# Shaping a minibinder against a Planctomycetota response regulator

The surface this binder covers is a patch of helices and connecting loops on a response regulator from a Planctomycetota bacterium. The target sequence may represent one domain of that protein. The binder is an 87-residue, three-helix miniprotein.

Target sequence: MSQFYWGYRGIGHWHVGCFFMHVKSSRTTRTIVVADDDRLLRESLCDALSDLGCNARAAGNGSQAIEFLSGSPCDLLLSDVDMPDMSGFQLLSWVSQHHPLPMILMSARADESLSRAARSAGAITLLSKPVEITSITSLFHSLFDERPDSFPTER

Starting binder: QLSLAEMSDEQRRALMLNFLYQFKMRKKERINRMMERDGPNDPAVLARAERFNTIVQQAFEDNPDDPEEGMYAFFDRFIEAEARLQQ

Backbone model:
Amino acid sequence: MSQFYWGYRGIGHWHVGCFFMHVKSSRTTRTIVVADDDRLLRESLCDALSDLGCNARAAGNGSQAIEFLSGSPCDLLLSDVDMPDMSGFQLLSWVSQHHPLPMILMSARADESLSRAARSAGAITLLSKPVEITSITSLFHSLFDERPDSFPTER
Amino acid sequence: QLSLAEMSDEQRRALMLNFLYQFKMRKKERINRMMERDGPNDPAVLARAERFNTIVQQAFEDNPDDPEEGMYAFFDRFIEAEARLQQ
């Protein structure tokens, strides 16, 4: 089978320690900030994450997200692109300069061009709205669940 | 002691690509652990390995001249595939 990317070594050794690299699941609770001005979606996403045992924090705009990120540790930021006070891209720029952490953007207008822009700006990916709860659940488990046999019992 | 405020867009992208590389390696290592536990010919192990290899192949075949975009495509396809398994 293909091994095209097993030897990708263009990225140097990171000495940043526990920022992005080697995120362990040793923590008992993950903190996720959800920034979206759509209250129903924001609450739905936070409810789903809380059901998974996350500390989900709901931000109605970019300024609230910045306030949460400045006040406590965060493992993942989910942000809408279109927010009234600042775009998700502006929030990503701020996060990258002050509190680098994994960030995922969301948009009702997702397409390949916007996805490439999100990745060029340093987001992990761009999700198309409406975001399915099963997609959020799968994303969380894929990112943070390292238990050995969870696959056979859940899938 | 951290130089995070001076991180360039290219340095930030490189950190995210390395994050995605480590993500992919962790998923491959999970399959290796399943193989050690259940045997290399276990049907569930073979199915998961085949899905993983297919996702890798498709992601980089769609981006033959851009391995960084291939890595992003791998992440997107992997998350989509995992979500479908919950249906």

All structures and effects on binding described here are computed, not measured. Each mutant is compared with the reference, the best design up to that point. The first reference is the starting binder, which the model cannot place reliably on the target.

## The faces of helices 1 and 3

Y72R, in binder helix 3, is predicted to be deleterious. It trades an aromatic ring for a flexible, positively charged chain, but neither version has a dependable pose, so contacts cannot explain the result.

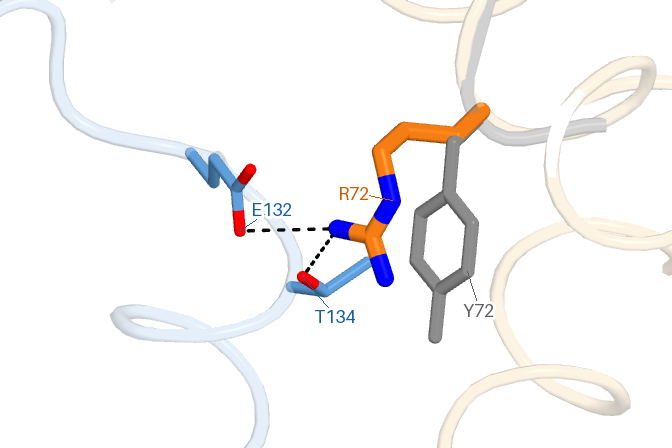
Y72R near target Glu132 and Thr134, with the old binder laid onto the new pose; close-ups show the old side chain in gray, the new one in orange and target residues in blue. Only one of the repeated predictions is pictured each time, with dashes for its possible hydrogen bonds; the description keeps to bonds found in a majority of the models.

R12Q, in helix 1, is expected to give a stronger binder and becomes the reference. A defined pose now emerges, with Gln12 lying against target Leu92 and Ser96 and hydrogen bonding to the serine. A shorter, neutral amide probably fits here more easily than arginine's large charged group.

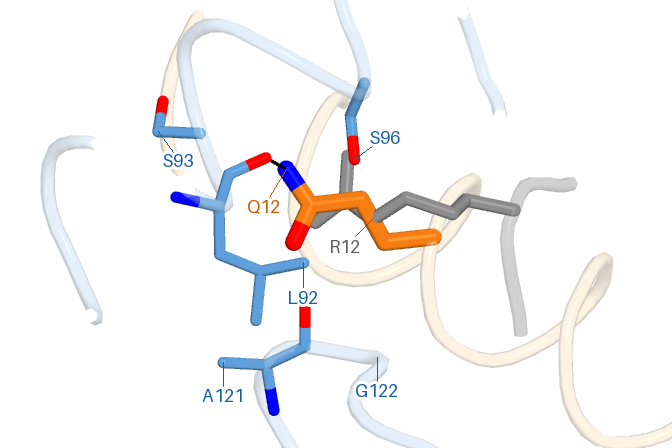
R12Q with target Leu92, Ser93, Ser96, Ala121 and Gly122.

The F23N mutant, also in helix 1, is expected to be a weaker binder. Phe23 rests on target Ser142 and Leu143, whereas with asparagine the pose becomes uncertain. A small polar side chain is likely a poor substitute for a ring that covers leucine.

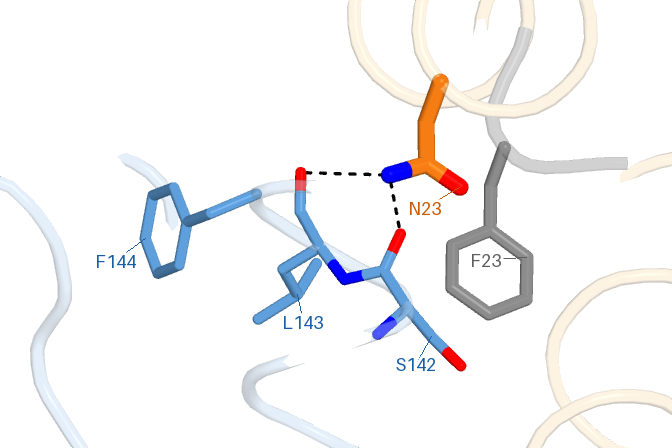
F23N with target Ser142, Leu143 and Phe144.

D9E is predicted to be beneficial and is carried forward. Asp9, early in helix 1, only grazes target Ser120 and Ala121, while Glu9 settles against Ala121. The extra methylene may provide reach without altering the charge, although the pose also shifts.

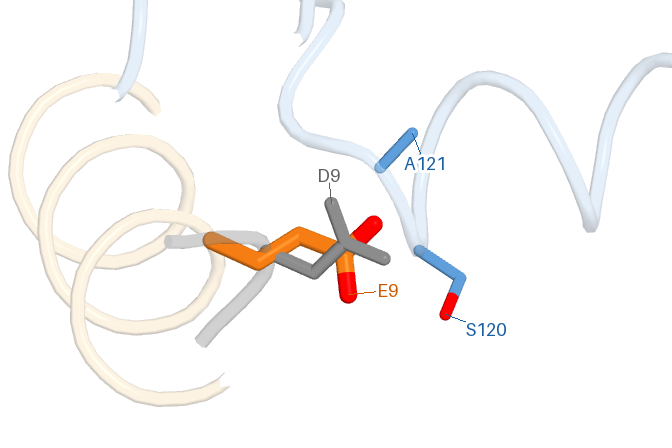
D9E beside target Ser120 and Ala121.

With E82I in helix 3, the prediction is a much weaker binder. Glu82 makes only glancing contact with target Ser138 and Ser142, yet the isoleucine mutant has no reliable placement. A branched hydrophobe may suit this polar edge poorly, but such light contacts hardly explain so large an effect.

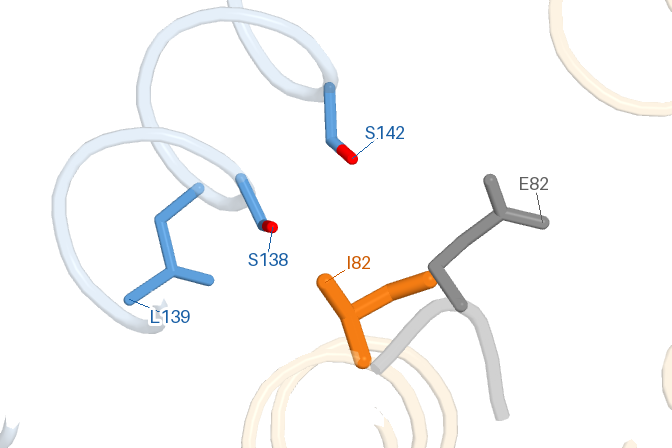
E82I with target Ser138, Leu139 and Ser142.

Together, A14M in helix 1 and E69K in helix 3 are predicted to be strongly deleterious. In the reference, Ala14 touches target Tyr8 and Glu69 forms salt bridges with target Arg116 and Arg119. The mutant has no settled pose. Lysine could repel the arginines and methionine could crowd the tyrosine, but the two effects cannot be separated.

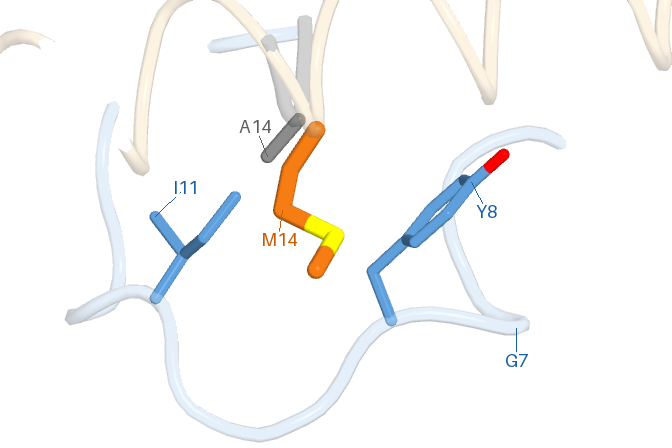
A14M with target Gly7, Tyr8 and Ile11.

Pairing R13K in helix 1 with P67I in helix 3 is expected to yield a far weaker binder. Arg13 hydrogen bonds to the backbone of target Arg119, Pro67 has no persistent contact, and the mutant cannot be placed reliably. Lysine may fail to reproduce arginine's bonding geometry, or losing proline may disturb the binder's own structure.

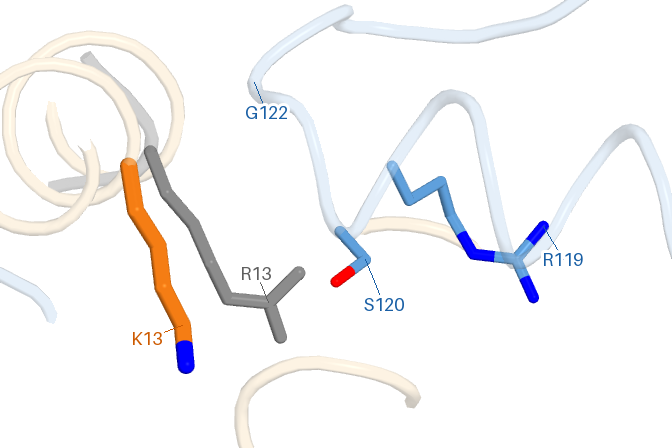
R13K near target Arg119, Ser120 and Gly122, with the mutant laid onto the reference pose.

## Helix 1 and the loop around target Pro100

L15W is predicted to be deleterious. Leu15 sits against target Phe19 and Pro100, while tryptophan lies along Pro100, Leu101 and Pro102. The pose shifts, binder Met16 loses target Leu101, and binder Phe19 loses target Phe20. The bulky ring appears to gain its contacts at its neighbors' expense.

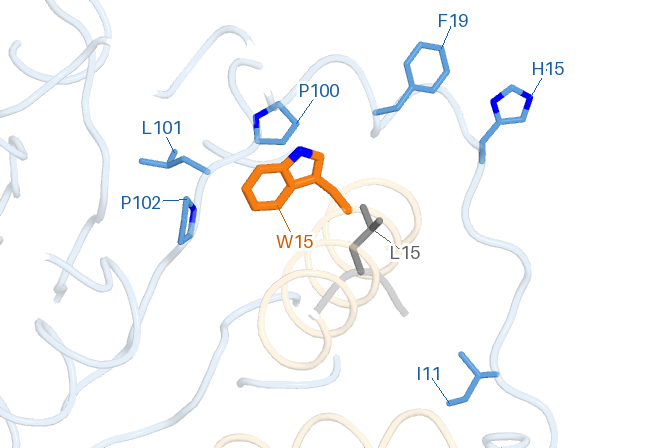
L15W with target Ile11, His15, Phe19, Pro100, Leu101 and Pro102.

At the same position, L15M is predicted to be roughly neutral and is not kept. Methionine retains target Pro100 and touches Val16 in place of Phe19. Binder Gln12, Phe19 and Gln86 lose their packing against target Leu92, Phe20 and Ser138, respectively. The site seems to accept a flexible hydrophobe of about leucine's size more readily than a large ring.

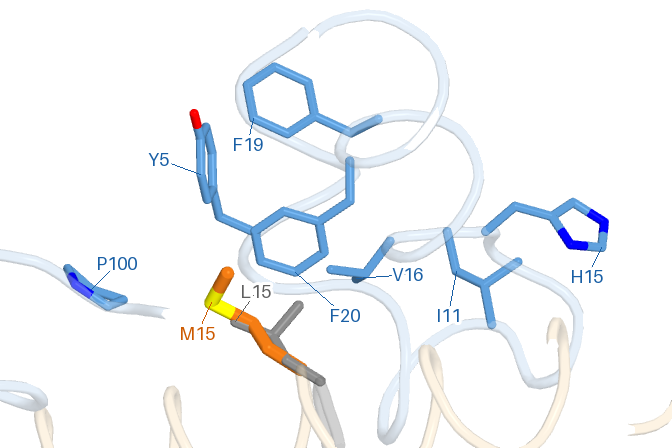
L15M among target Tyr5, Ile11, His15, Val16, Phe19, Phe20 and Pro100.

Q12R, which restores the starting residue, is expected to produce a much weaker binder. In the current reference, Gln12 nestles against target Leu92, Ser96 and Gly122 and hydrogen bonds to the backbone of Leu101 and Gly122. With arginine, the pose is again undefined. Glutamine's amide can both donate and accept hydrogen bonds, which plausibly suits this exposed backbone better than a longer side chain that only donates.

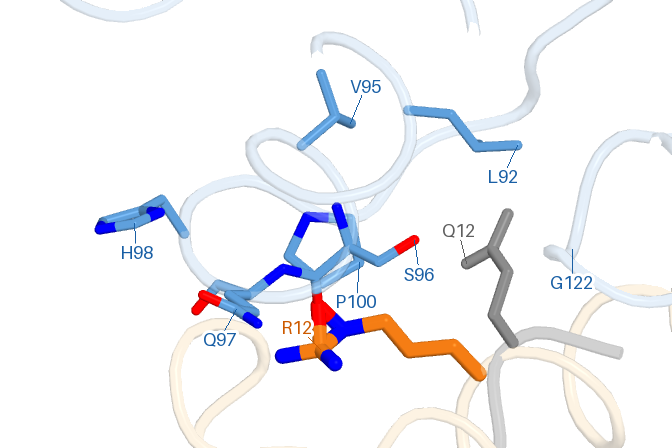
Q12R with target Leu92, Val95, Ser96, Gln97, His98, Pro100 and Gly122.

## The margins of helices 1 and 2

Combining R33A in helix 1 with F60H in helix 2 is predicted to be about neutral, and the reference stands. Neither position keeps steady contact with the target before or after mutation, which may explain the tolerance. The pose does move, separating binder Glu9 from target Ala121 and binder Gln86 from target Ser138 at little apparent cost.

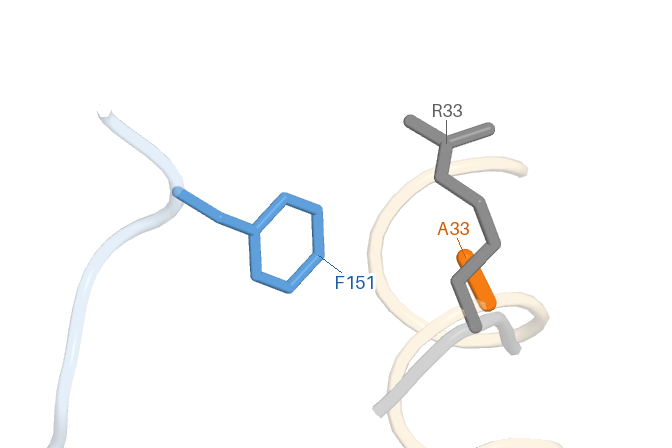
R33A with target Phe151.

Q22I, in helix 1, is predicted to be highly deleterious. Gln22 has no lasting target contact, yet the model cannot place the isoleucine mutant with confidence. The contacts leave this unexplained, though β-branched residues generally favor helices less than glutamine does.

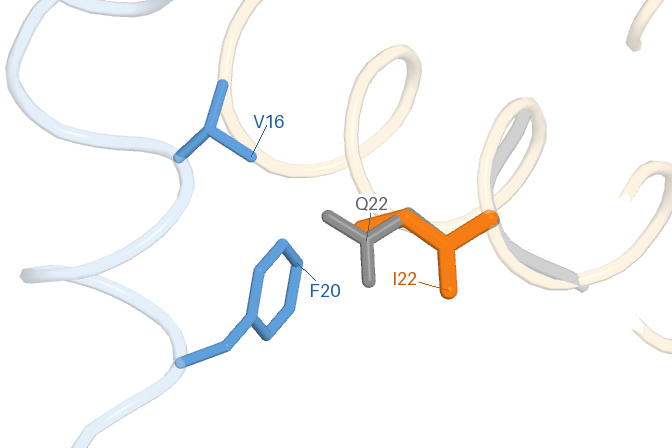
Q22I near target Val16 and Phe20, with the mutant laid onto the reference pose.

## Helix 3 and the start of helix 1

The Y72F mutant is expected to be a stronger binder and takes over as the reference. Both rings lie against target Arg119 and Ile124, while elsewhere binder Phe19 loses target Phe20. The position seems to favor a plain nonpolar ring: tyrosine's hydroxyl may be costly to shield from water, and the arginine tried earlier supplies charge where a ring could pack.

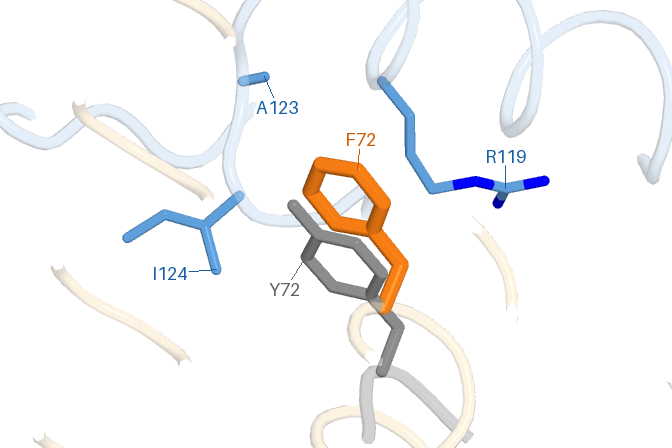
Y72F with target Arg119, Ala123 and Ile124.

For M7L, at the start of helix 1, the prediction is strongly deleterious. Met7 has no regular partner, whereas Leu7 reaches target Pro100 in a shifted pose. Binder Ala14 gains target Ile11, but binder Ser8 loses target Ser96 and Gln97, and Gln12 loses target Leu92. Binder Glu69 also approaches the like-charged target Glu112. The cost probably comes from this rearrangement more than from leucine itself.

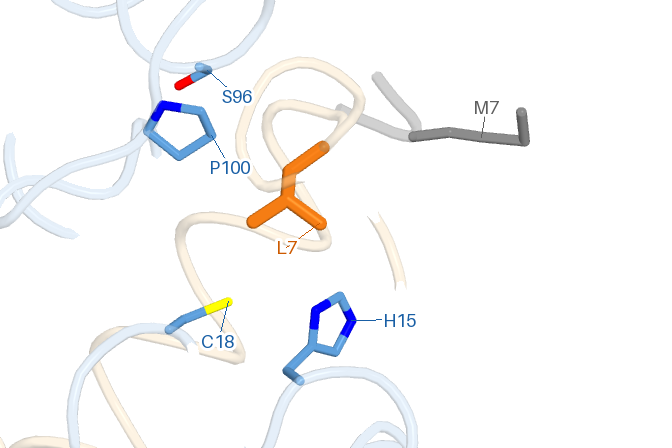
M7L with target His15, Cys18, Ser96 and Pro100, the old binder laid onto the new pose.

S8M in helix 1 and A83T in helix 3 are jointly predicted to be beneficial, and both enter the reference. Ser8 touches target Ser96 and Gln97, while Met8 retains only Gln97. Ala83 just brushes target Ser138, whereas Thr83 hydrogen bonds to it and rests on Thr134. Threonine's hydroxyl and methyl groups look well matched to these neighbors, but the pose shifts and neither mutation can be credited alone.

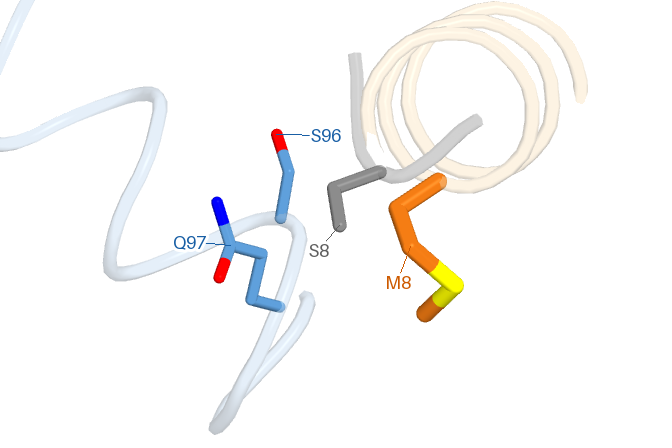
S8M beside target Ser96 and Gln97.

Made in this new background, M7L is predicted to be essentially neutral and is not adopted. Although the pose shifts, neither methionine nor leucine engages the target consistently. The contrast with the earlier M7L mutant suggests that this mutation's effect depends on the surrounding sequence and pose.

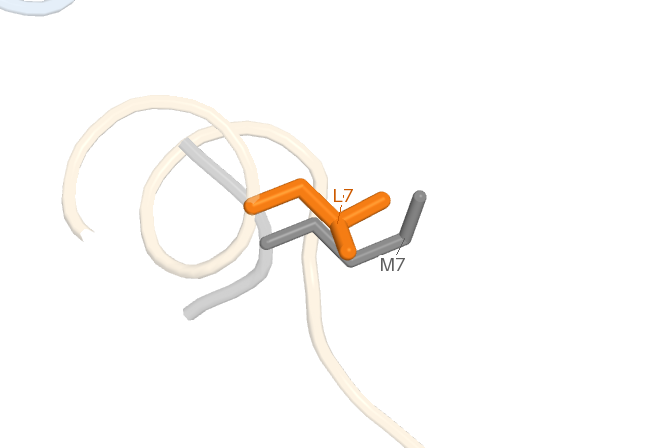
M7L, with no target residue close enough to draw.

F75I, in helix 3, is expected to make a far weaker binder. Phe75 spans target Ile124, Thr125, Leu139 and Leu143, while isoleucine reaches only Ile124. As the pose moves, binder Arg30 picks up target Pro148, but Thr83 loses both its packing on target Thr134 and its hydrogen bond to Ser138. Hydrophobicity alone seems insufficient here, and the ring's breadth probably helps seat the helix.

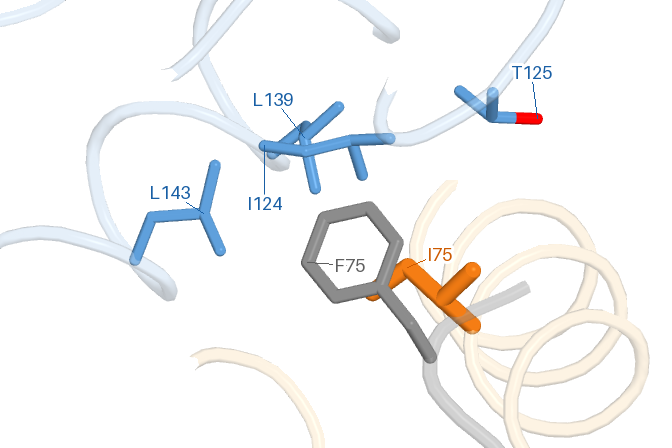
F75I with target Ile124, Thr125, Leu139 and Leu143.

## The assembled interface

The best design overall carries S8M, D9E, R12Q, Y72F and A83T. It is expected to be a much stronger binder than the starting sequence, and its interface is modelled with confidence.

Final binder: QLSLAEMMEEQQRALMLNFLYQFKMRKKERINRMMERDGPNDPAVLARAERFNTIVQQAFEDNPDDPEEGMFAFFDRFIEAETRLQQ

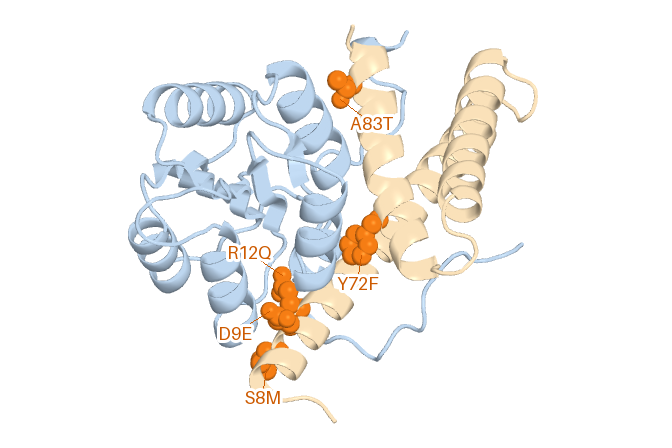
The final complex, with the target in pale blue, the binder in pale orange and side chains that differ from the start as orange spheres.

The predictions favor a hydrophobic center over target Pro102, Ile124, Leu139 and Leu143. Phenylalanines at binder positions 23, 72 and 75 fare better than the alternatives tried. Met16, Phe19, Leu20 and Ile79 complete this center in the model, with Phe78 alongside on target Ser142, though none of these is mutated. Position 15 favors a medium-sized hydrophobe against target Pro100.

Around that center, the predictions favor polar groups with suitable partners. The best supported is Gln12, which bonds to the backbone of target Leu101 and Gly122. Arg13 and Glu69 engage target Arg119, and Thr83 bonds to target Ser138, but each is changed only alongside another mutation. Lys27 and Asp76, both untested, hydrogen bond to the target's Ser142 backbone and Thr125, respectively.

The predictions disfavor arginine at binder position 12 or 72, tryptophan at 15, asparagine at 23, and isoleucine at 22, 75 or 82. They also caution, less directly, against positive charge at 69, opposite the target's arginines.